Designing a minibinder against a DUF2442 protein

The target was a DUF2442 domain-containing protein from the bacterial order Hyphomicrobiales. Its binding site combined a hydrophobic patch, exposed strand backbone, a serine-rich stretch of helix and several loops.

Target sequence: MTEIVAIQSAEPVIFGVLKIVWSDGFEGVVDLRPLIAKGEMFEFLRAAPARFATVQREPYGHKIFWLDDQGDEIDFGSSSLRQRAERQAGLLHLAS

Starting design, a helical minibinder of 87 residues: SKEIELLKELLELIAVLPYKEALKYWKKYKKIIFEEAEKNPFEKISQFAFKILGQIENVMYEYPDDDEKRKKELRKILEEVEEEENQ

The predicted pose of the binder on its target:
């Protein structure tokens, strides 16, 4: 088992929201809607929301990505997603 | 270590730049730093680098329109890296 926490799967739940499973067994729902709503780099997703579901996992699980209109990767790294997932999981505990 | 030097170089630069310029350097450096850390992923310094890269990415995505807040958060991360260097 590697110390690098790798993404094993990333499934779109709804626009802007992913369910992610990491190599250490942690599972989390990550809400990216606040970021996608404001970043210029995410305009291609706002303009065509169906493209969100085309998210790809880099084969070693280091990141997930979409290809924008120029063919460039727009990505989120495993570590940043994990930190966000853990913060959001803490918020869910407080809400319950 | 090379990870610490690269992290400091990146943070010192992007903490004073407007968003679009900062994003350009972030994209370049994150690949370089990640690849360096992956050479010895179980080392404490590599684990630290992975953590810091995640923090920077989250700040860059969270505050694209608020230069003052983004730069403030990046400086906090730089302080953390400087503290690690001194250990």
């Amino acid at each position: 088992m590697t110390e690098i926490v790798a993404i094993q799967s990333a499934e779109p739940v709804i626009f802007g929201v992913l369910k992610i499973v990491w190599s250490d067994g942690f599972e989390g729902v990550v809400d990216l809607r606040p970021l996608i709503a404001k970043g210029e780099m995410f305009e291609f997703l706002r303009a065509a929301p169906a493209r969100f579901a085309t998210v790809q996992r880099e084969p070693y699980g280091h990141k997930i990505f979409w290809l924008d209109d120029q063919g460039d990767e727009i990505d989120f790294g495993s570590s940043s997603l994990r930190q966000r997932a853990e913060r959001q999981a803490g918020l869910l505990h407080l809400a319950s | 270590s090379k990870e610490i030097e690269l992290l400091k170089e990146l943070l010192e630069l992007i903490a004073v730049l407007p968003y679009k310029e900062a994003l350009k350097y972030w994209k370049k450096y994150k690949k370089i730093i990640f690849e360096e850390a992956e050479k010895n992923p179980f080392e404490k310094i590599s684990q630290f680098a992975f953590k810091i890269l995640g923090q920077i990415e989250n700040v860059m995505y969270e505050y694209p329109d608020d230069d003052e807040k983004r730069k403030k958060e990046l400086r906090k991360i730089l302080e953390e890296v400087e503290e690690e260097e001194n250990q």

The binder met the site mainly through its second and third helices. Every structure and binding outcome here was computed rather than measured. Each mutant was built from and compared with the current lead, initially the starting design.

1. Phe50→Tyr added a hydroxyl to a third-helix residue that rested against target Ile4 and made a backbone hydrogen bond with target Ser79. In silico, the mutant's affinity was on par with that of the current lead, which stayed in place. Tyrosine kept both contacts, but its hydroxyl found no evident partner. New contacts elsewhere, including a salt bridge from binder Glu62 to target Arg87, brought no clear benefit.

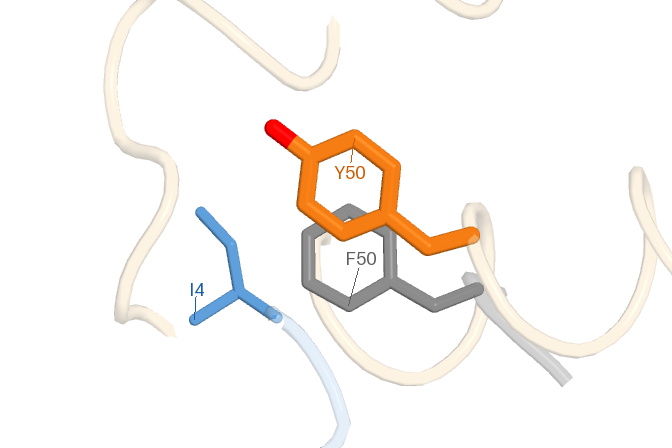
Phe50→Tyr beside target Ile4, with the old side chain in gray, the new one in orange and the target in blue. Dashes in these pictures mark polar contacts in a single prediction; a bond that most other predictions lack is treated as absent in the text.

2. Glu38→Asp, Tyr61→Glu and Glu62→Gly came together. Binder Glu38 had hydrogen-bonded to target His62, while binder Glu62 touched target Leu35 and Lys38 and paired with Arg84. Binder Tyr61 had nestled among target Leu35, Met41, Phe42 and Phe76, hydrogen-bonding to the backbone of Asp75. In this mutant, predicted binding was far weaker than in the current lead, and no reliable binding arrangement emerged. Putting a charge into the hydrophobic patch was a likely cost, though the substitutions were not separated.

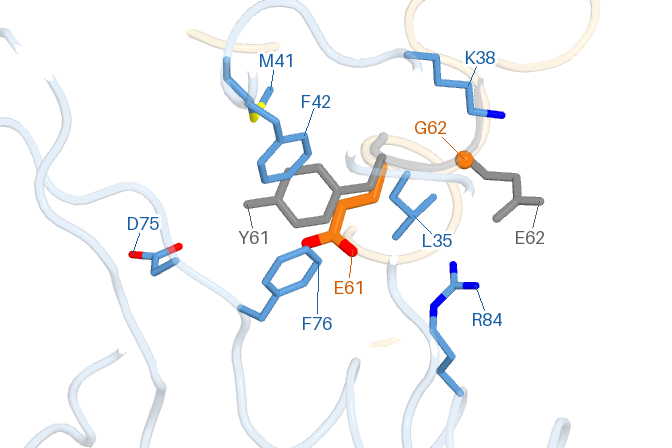
Tyr61→Glu and Glu62→Gly, overlaid on the earlier design's pose, near target Leu35, Met41, Phe42, Phe76 and Arg84.

3. Glu57→Arg reversed a charge on the third helix. The glutamate had lain against target Phe76 and Ser80 and hydrogen-bonded to Ser80 and the Gly77 backbone, close to the similarly negative Asp75. With this substitution made, the current lead remained the better predicted binder. The mutant could not be placed with confidence. Arginine might have complemented target Asp75, but it cannot accept hydrogen bonds as glutamate does, which may have mattered more.

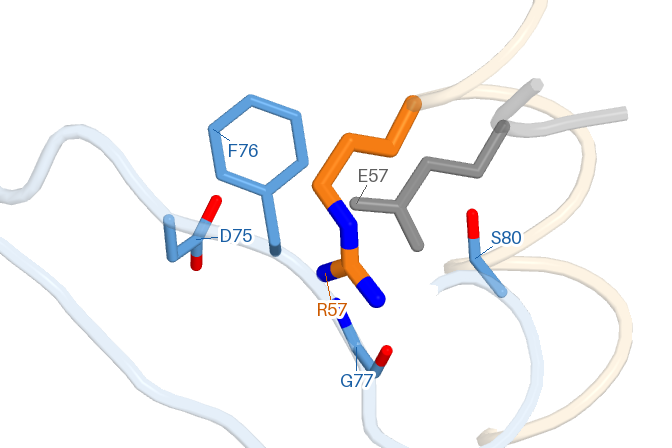
Glu57→Arg with target Asp75, Phe76, Gly77 and Ser80.

4. Glu57→Leu put an uncharged side chain in place of the same glutamate, beside target Asp75, Phe76, Gly77 and Ser80. Computed affinity declined relative to the current lead, and the binding geometry was again uncertain. Leucine removed the like-charge pairing but offered no side-chain hydrogen bonds, suggesting that those bonds outweighed any repulsion.

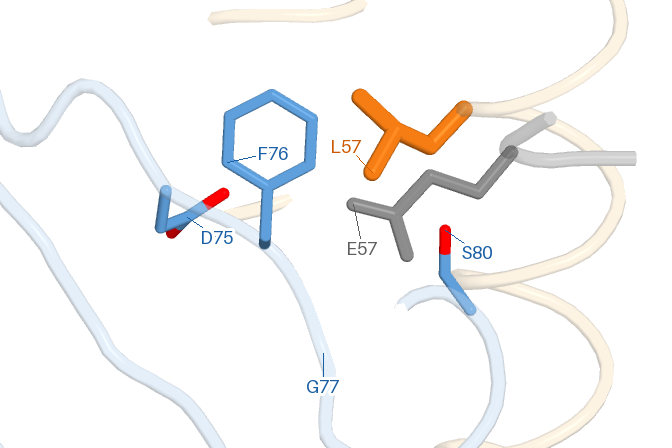
Glu57→Leu with target Asp75, Phe76, Gly77 and Ser80.

5. Phe50→Tyr, Gly54→Asp and Glu62→Asp all fell on the third helix. Binder Phe50 had leaned on target Ile4, Gly54 had only grazed target Ser79, Ser80 and Gln83, and Glu62 had reached target Leu35, Lys38 and Arg84. Modelled binding was stronger than in the current lead, and all three substitutions were carried forward. Binder Tyr50 now touched and hydrogen-bonded to target His62, while binder Asp62 kept the salt bridge to target Arg84. Binder Asp54 met target Gly77 and Ser80 and hydrogen-bonded to the side chain and backbone of Ser79. Aspartate suits the exposed amides at the start of a helix, a plausible contribution here, but no substitution could be credited alone.

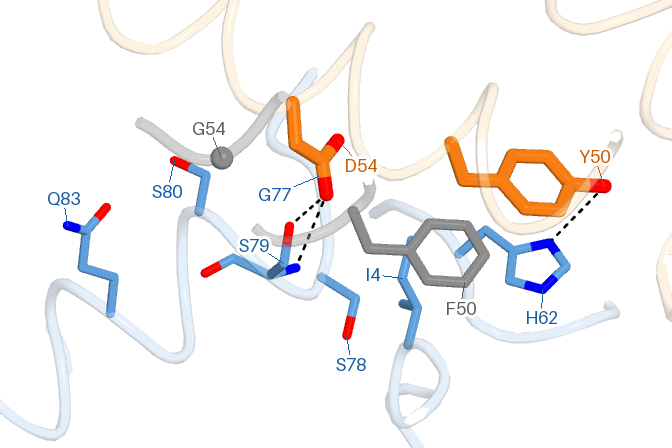
Gly54→Asp and Phe50→Tyr near target Ile4, His62, Gly77, Ser79 and Ser80.

6. Tyr50→Ser shrank the residue that lay against target His62 and hydrogen-bonded to it. After this change, the current lead was by far the better predicted binder. The mutant had no dependable fit. Serine retained a hydroxyl, but probably lacked the reach and packing surface of either aromatic residue used here.

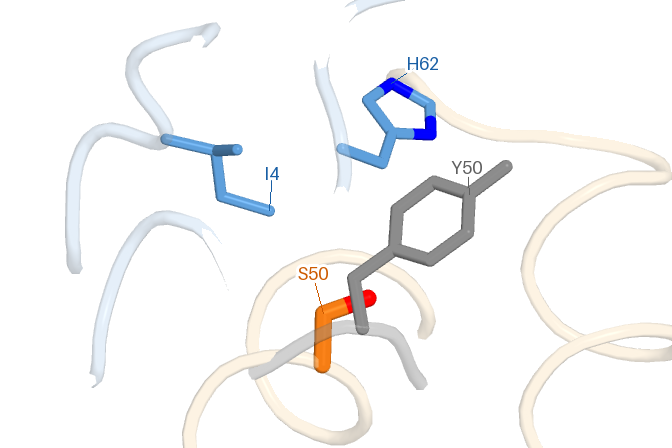
Tyr50→Ser beside target Ile4 and His62.

7. Asp54→Thr replaced the carboxylate that bonded to target Ser79, alongside Gly77 and Ser80. In silico, affinity fell steeply relative to the current lead, and the complex was poorly defined. Losing the aspartate's hydrogen bonds without a compensating contact may have hurt, and threonine's branching near the backbone also tends to suit helices poorly.

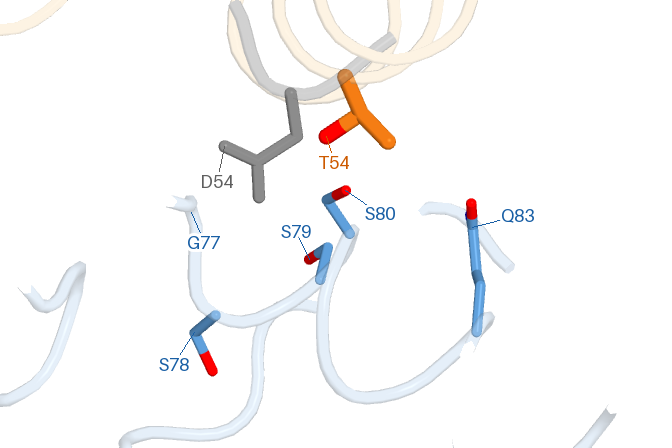
Asp54→Thr with target Gly77, Ser78, Ser79, Ser80 and Gln83.

8. Glu5→Lys and Asp54→Phe were paired. Glu5, on the binder's first helix, had no lasting target contact, whereas Asp54 bonded to target Ser79. The mutant's predicted hold on the target was stronger than the current lead's, and both substitutions were kept. Binder Lys5 stayed out of the interface, while Phe54 settled against target His62 and Gly77, and binder Glu38 gained contact with target Tyr60. Aromatic packing may have made up for the lost hydrogen bonds, although the lysine's share was unknown.

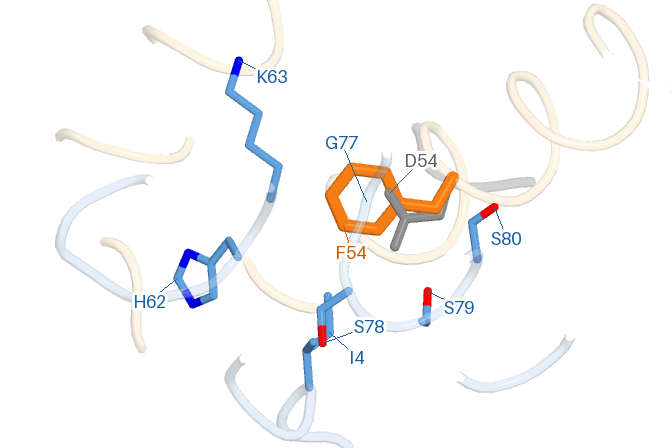
Asp54→Phe near target His62, Gly77, Ser79 and Ser80.

9. Leu13→Lys placed a charge at a first-helix position with no persistent target contact. With it, the current lead was outperformed in predicted binding, so Lys13 was retained. The lysine did not engage the target either, and binder Pro64 lost its contact with target Lys38. The contacts did not explain the gain.

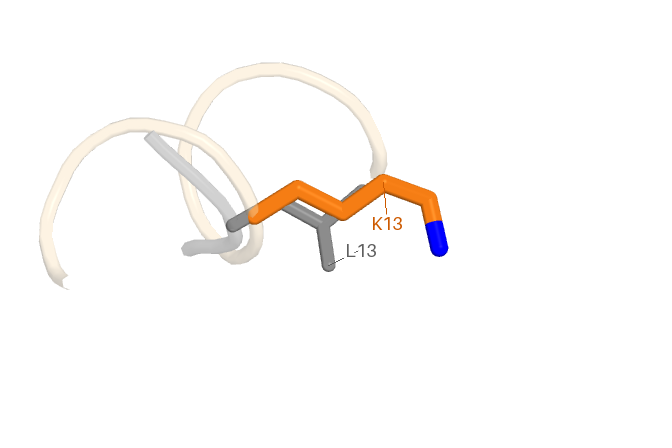
Leu13→Lys, with no target residue near enough to be drawn.

10. Phe34→Ala and Tyr61→Ser removed two rings. Phe34, on the binder's second helix, had rested on target Glu58, His62 and Lys63, and Tyr61 had occupied the hydrophobic patch around target Met41 and Phe76. Computed affinity dropped far below that of the current lead, with no convincing bound arrangement. The small replacements probably left both surfaces poorly covered, though this pair could not show which loss mattered more.

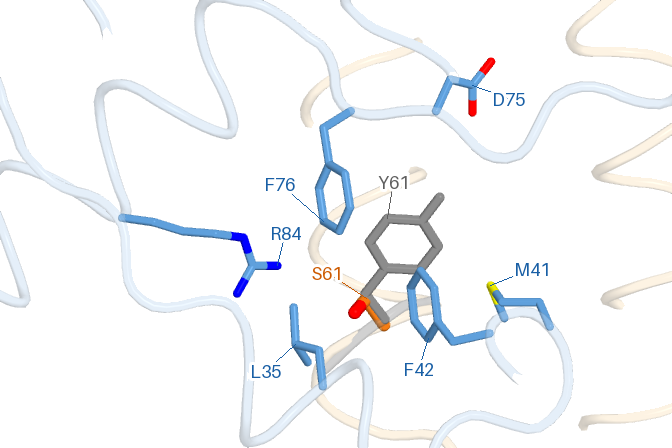
Tyr61→Ser, overlaid on the earlier design's pose, near target Leu35, Met41, Phe42, Asp75 and Phe76.

11. Phe54→Asp came with Lys72→Glu. Binder Phe54 had touched target His62 and Gly77 and made a backbone hydrogen bond with Ser80, while Lys72, on the binder's fourth helix, had no regular partner on the target. Predicted binding was about as strong as in the current lead, and neither substitution was adopted. Binder Asp54 recovered its bonds to target Ser79, Tyr50 lost a contact with target Ile4, and Glu72 remained uninvolved. Position 54 apparently allowed either a polar or an aromatic solution, with the caveat that the second substitution clouded the comparison.

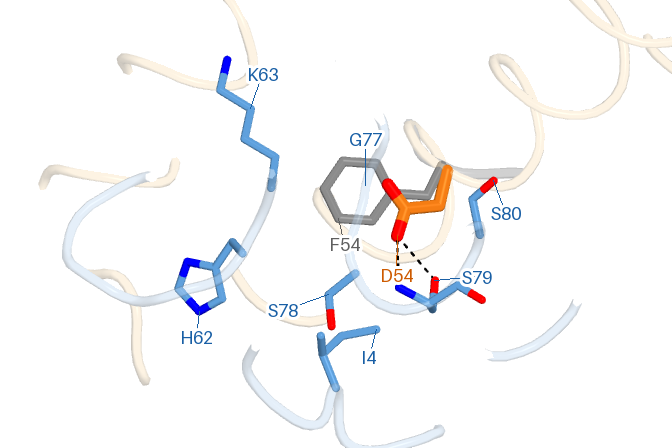
Phe54→Asp near target His62, Gly77, Ser79 and Ser80.

12. Leu23→Arg and Gln47→Met altered the second and third helices. Binder Leu23 had touched target Met41, while Gln47 lay against target Glu3 and hydrogen-bonded to the Ile4 backbone. The pair left the current lead a far better predicted binder than the mutant. Yet binder Arg23 still touched target Met41 and formed a salt bridge with Glu40, binder Lys27 paired with target Asp72, and binder Met47 contacted target Glu3 and Ile4. Exposed salt bridges often contribute little, and perhaps could not repay the loss of the backbone hydrogen bond or of leucine's hydrophobic fit.

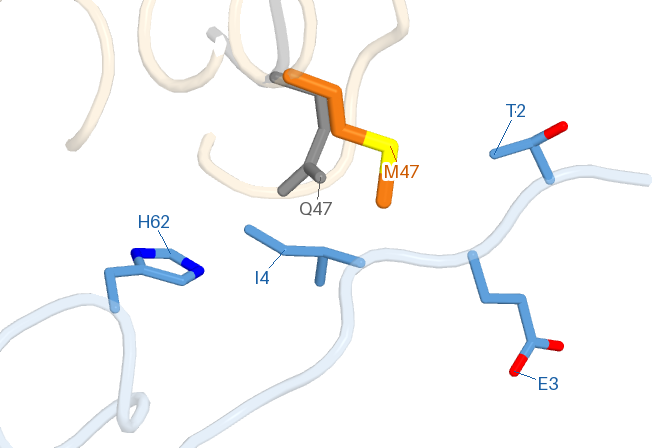
Gln47→Met with target Thr2, Glu3, Ile4 and His62.

13. Glu38→Gln neutralized a second-helix residue that touched target Tyr60, hydrogen-bonded to target His62 and sat near the negative target Glu58. In silico, affinity improved over the current lead, and the substitution was carried forward. Glutamine hydrogen-bonded to both Glu58 and His62 on the target. Its amide likely turned a repulsive neighbor into a partner while preserving the side chain's reach.

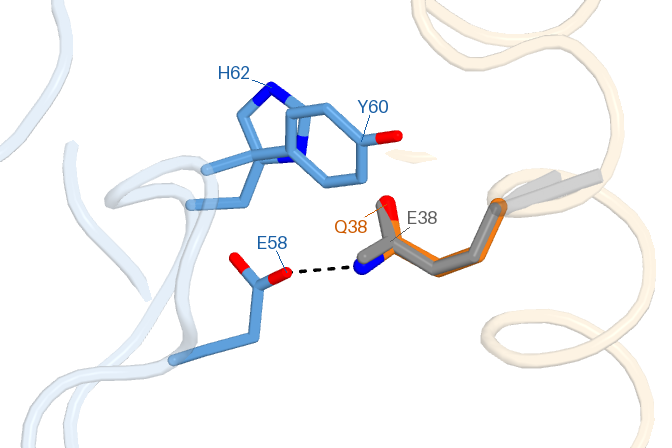
Glu38→Gln with target Glu58, Tyr60 and His62.

14. Lys20→Leu, Lys44→Met and Glu57→Arg were combined. The lysines had merely brushed target Glu40 and Met1, respectively, while the glutamate touched target Phe76 and bonded to Gly77 and Ser80. Modelled binding was much weaker than in the current lead, and the mutant's placement was unreliable. Arginine was the natural suspect, having fared poorly alone, but the other substitutions may have added to the loss.

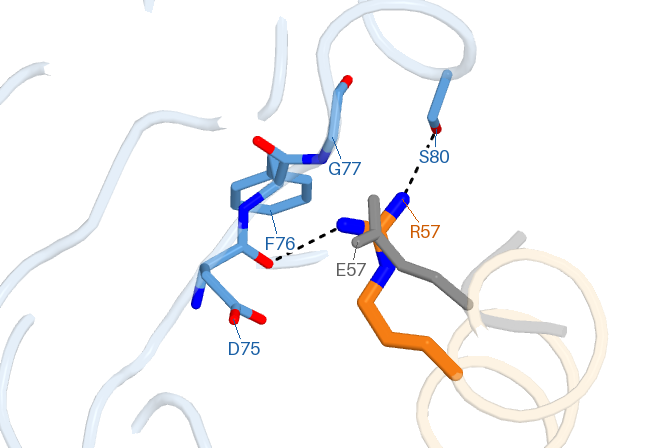
Glu57→Arg beside target Asp75, Phe76, Gly77 and Ser80.

15. Glu57→Lys put a different positive side chain near target Asp75, replacing the partner of target Gly77 and Ser80. Once it was made, the current lead was the better predicted binder by a wide margin. No trustworthy new contacts could be read. Like arginine and leucine, lysine lacked a side-chain hydrogen-bond acceptor, which this spot seemed to need.

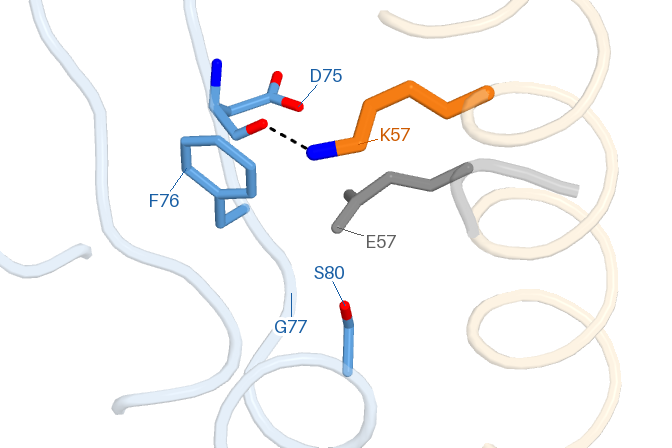
Glu57→Lys beside target Asp75, Phe76, Gly77 and Ser80.

16. Phe34→Met exchanged the ring lying on target Glu58, His62 and Lys63 for a flexible hydrophobic chain. Computed affinity declined sharply relative to the current lead, and the mutant's position on the target was uncertain. Hydrophobicity alone appeared insufficient, suggesting that the ring's flat, rigid shape mattered.

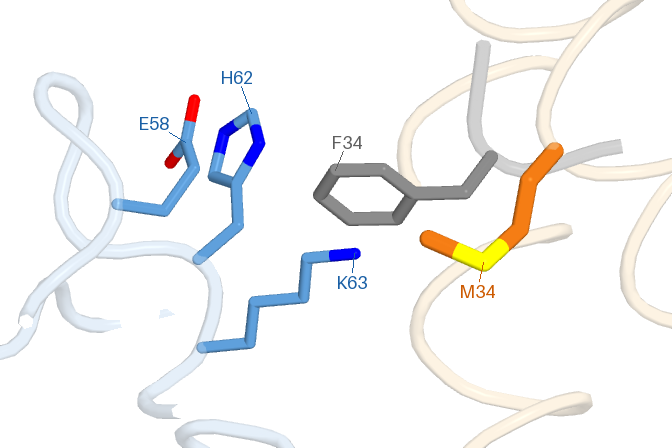
Phe34→Met with target Glu58, His62 and Lys63.

17. Lys30→Tyr accompanied Glu57→Asp. Lys30, on the binder's second helix, had formed a salt bridge with target Asp75, and binder Glu57 had bonded to target Gly77 and Ser80. In this mutant, predicted binding was far weaker than in the current lead, with no well-defined complex. Aspartate kept the charge but may have been too short to reach its partners, and losing the salt bridge could equally have been responsible.

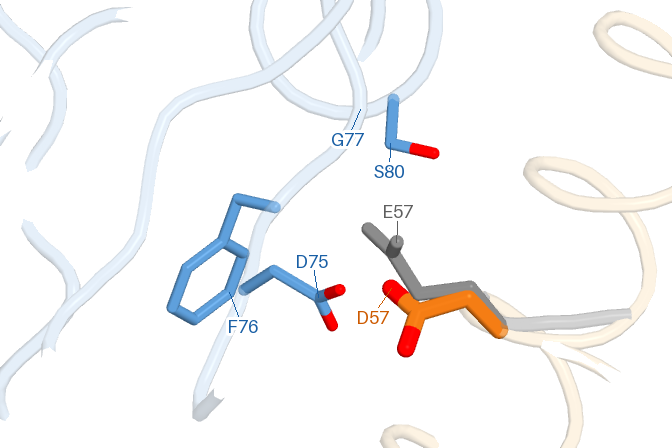
Glu57→Asp, overlaid on the earlier design's pose, with target Asp75, Phe76, Gly77 and Ser80.

The best design overall was mutant 13, which carried Glu5→Lys, Leu13→Lys, Glu38→Gln, Phe50→Tyr, Gly54→Phe and Glu62→Asp relative to the start. Its predicted binding was far better than the starting design's, and its interface was modelled with confidence.

Final sequence: SKEIKLLKELLEKIAVLPYKEALKYWKKYKKIIFEEAQKNPFEKISQFAYKILFQIENVMYDYPDDDEKRKKELRKILEEVEEEENQ

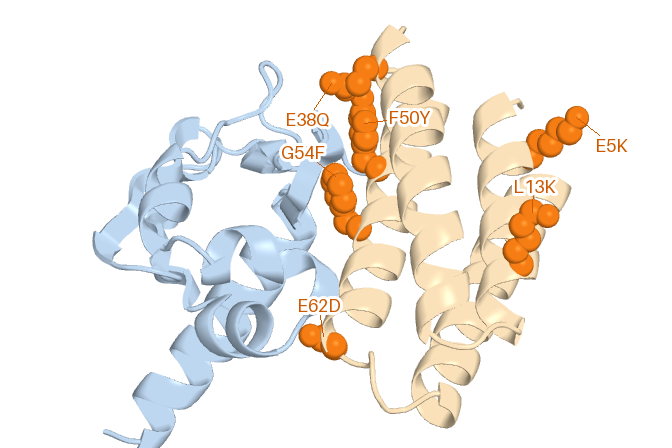
The final complex, with the target in pale blue, the binder in pale orange and side chains that differ from the start as orange spheres.

The predictions favored an interface carried by aromatic residues: binder Tyr61 in the patch formed by target Leu35, Met41, Phe42 and Phe76, and binder Phe34, Tyr50 and Phe54 around target His62. The evidence for Tyr61 came only from its contacts and from combined substitutions. At position 54, an aspartate bonding to target Ser79 looked like a workable alternative.

Among the binder's polar residues, the predictions favored glutamate at 57 for target Gly77 and Ser80, despite the nearby Asp75, and neutral glutamine at 38 for target Glu58 and His62. Lysine at 13 was also favored, for reasons the interface did not reveal. The best design further matched binder Leu23, Lys30, Gln47 and Asp62 with target Met41, Asp75, the Ile4 backbone and Arg84, respectively, though none was tested alone. The choices to avoid, by these predictions, were a positive residue or leucine at 57, serine at 50, threonine at 54, methionine at 34, and probably a small or charged residue at 61.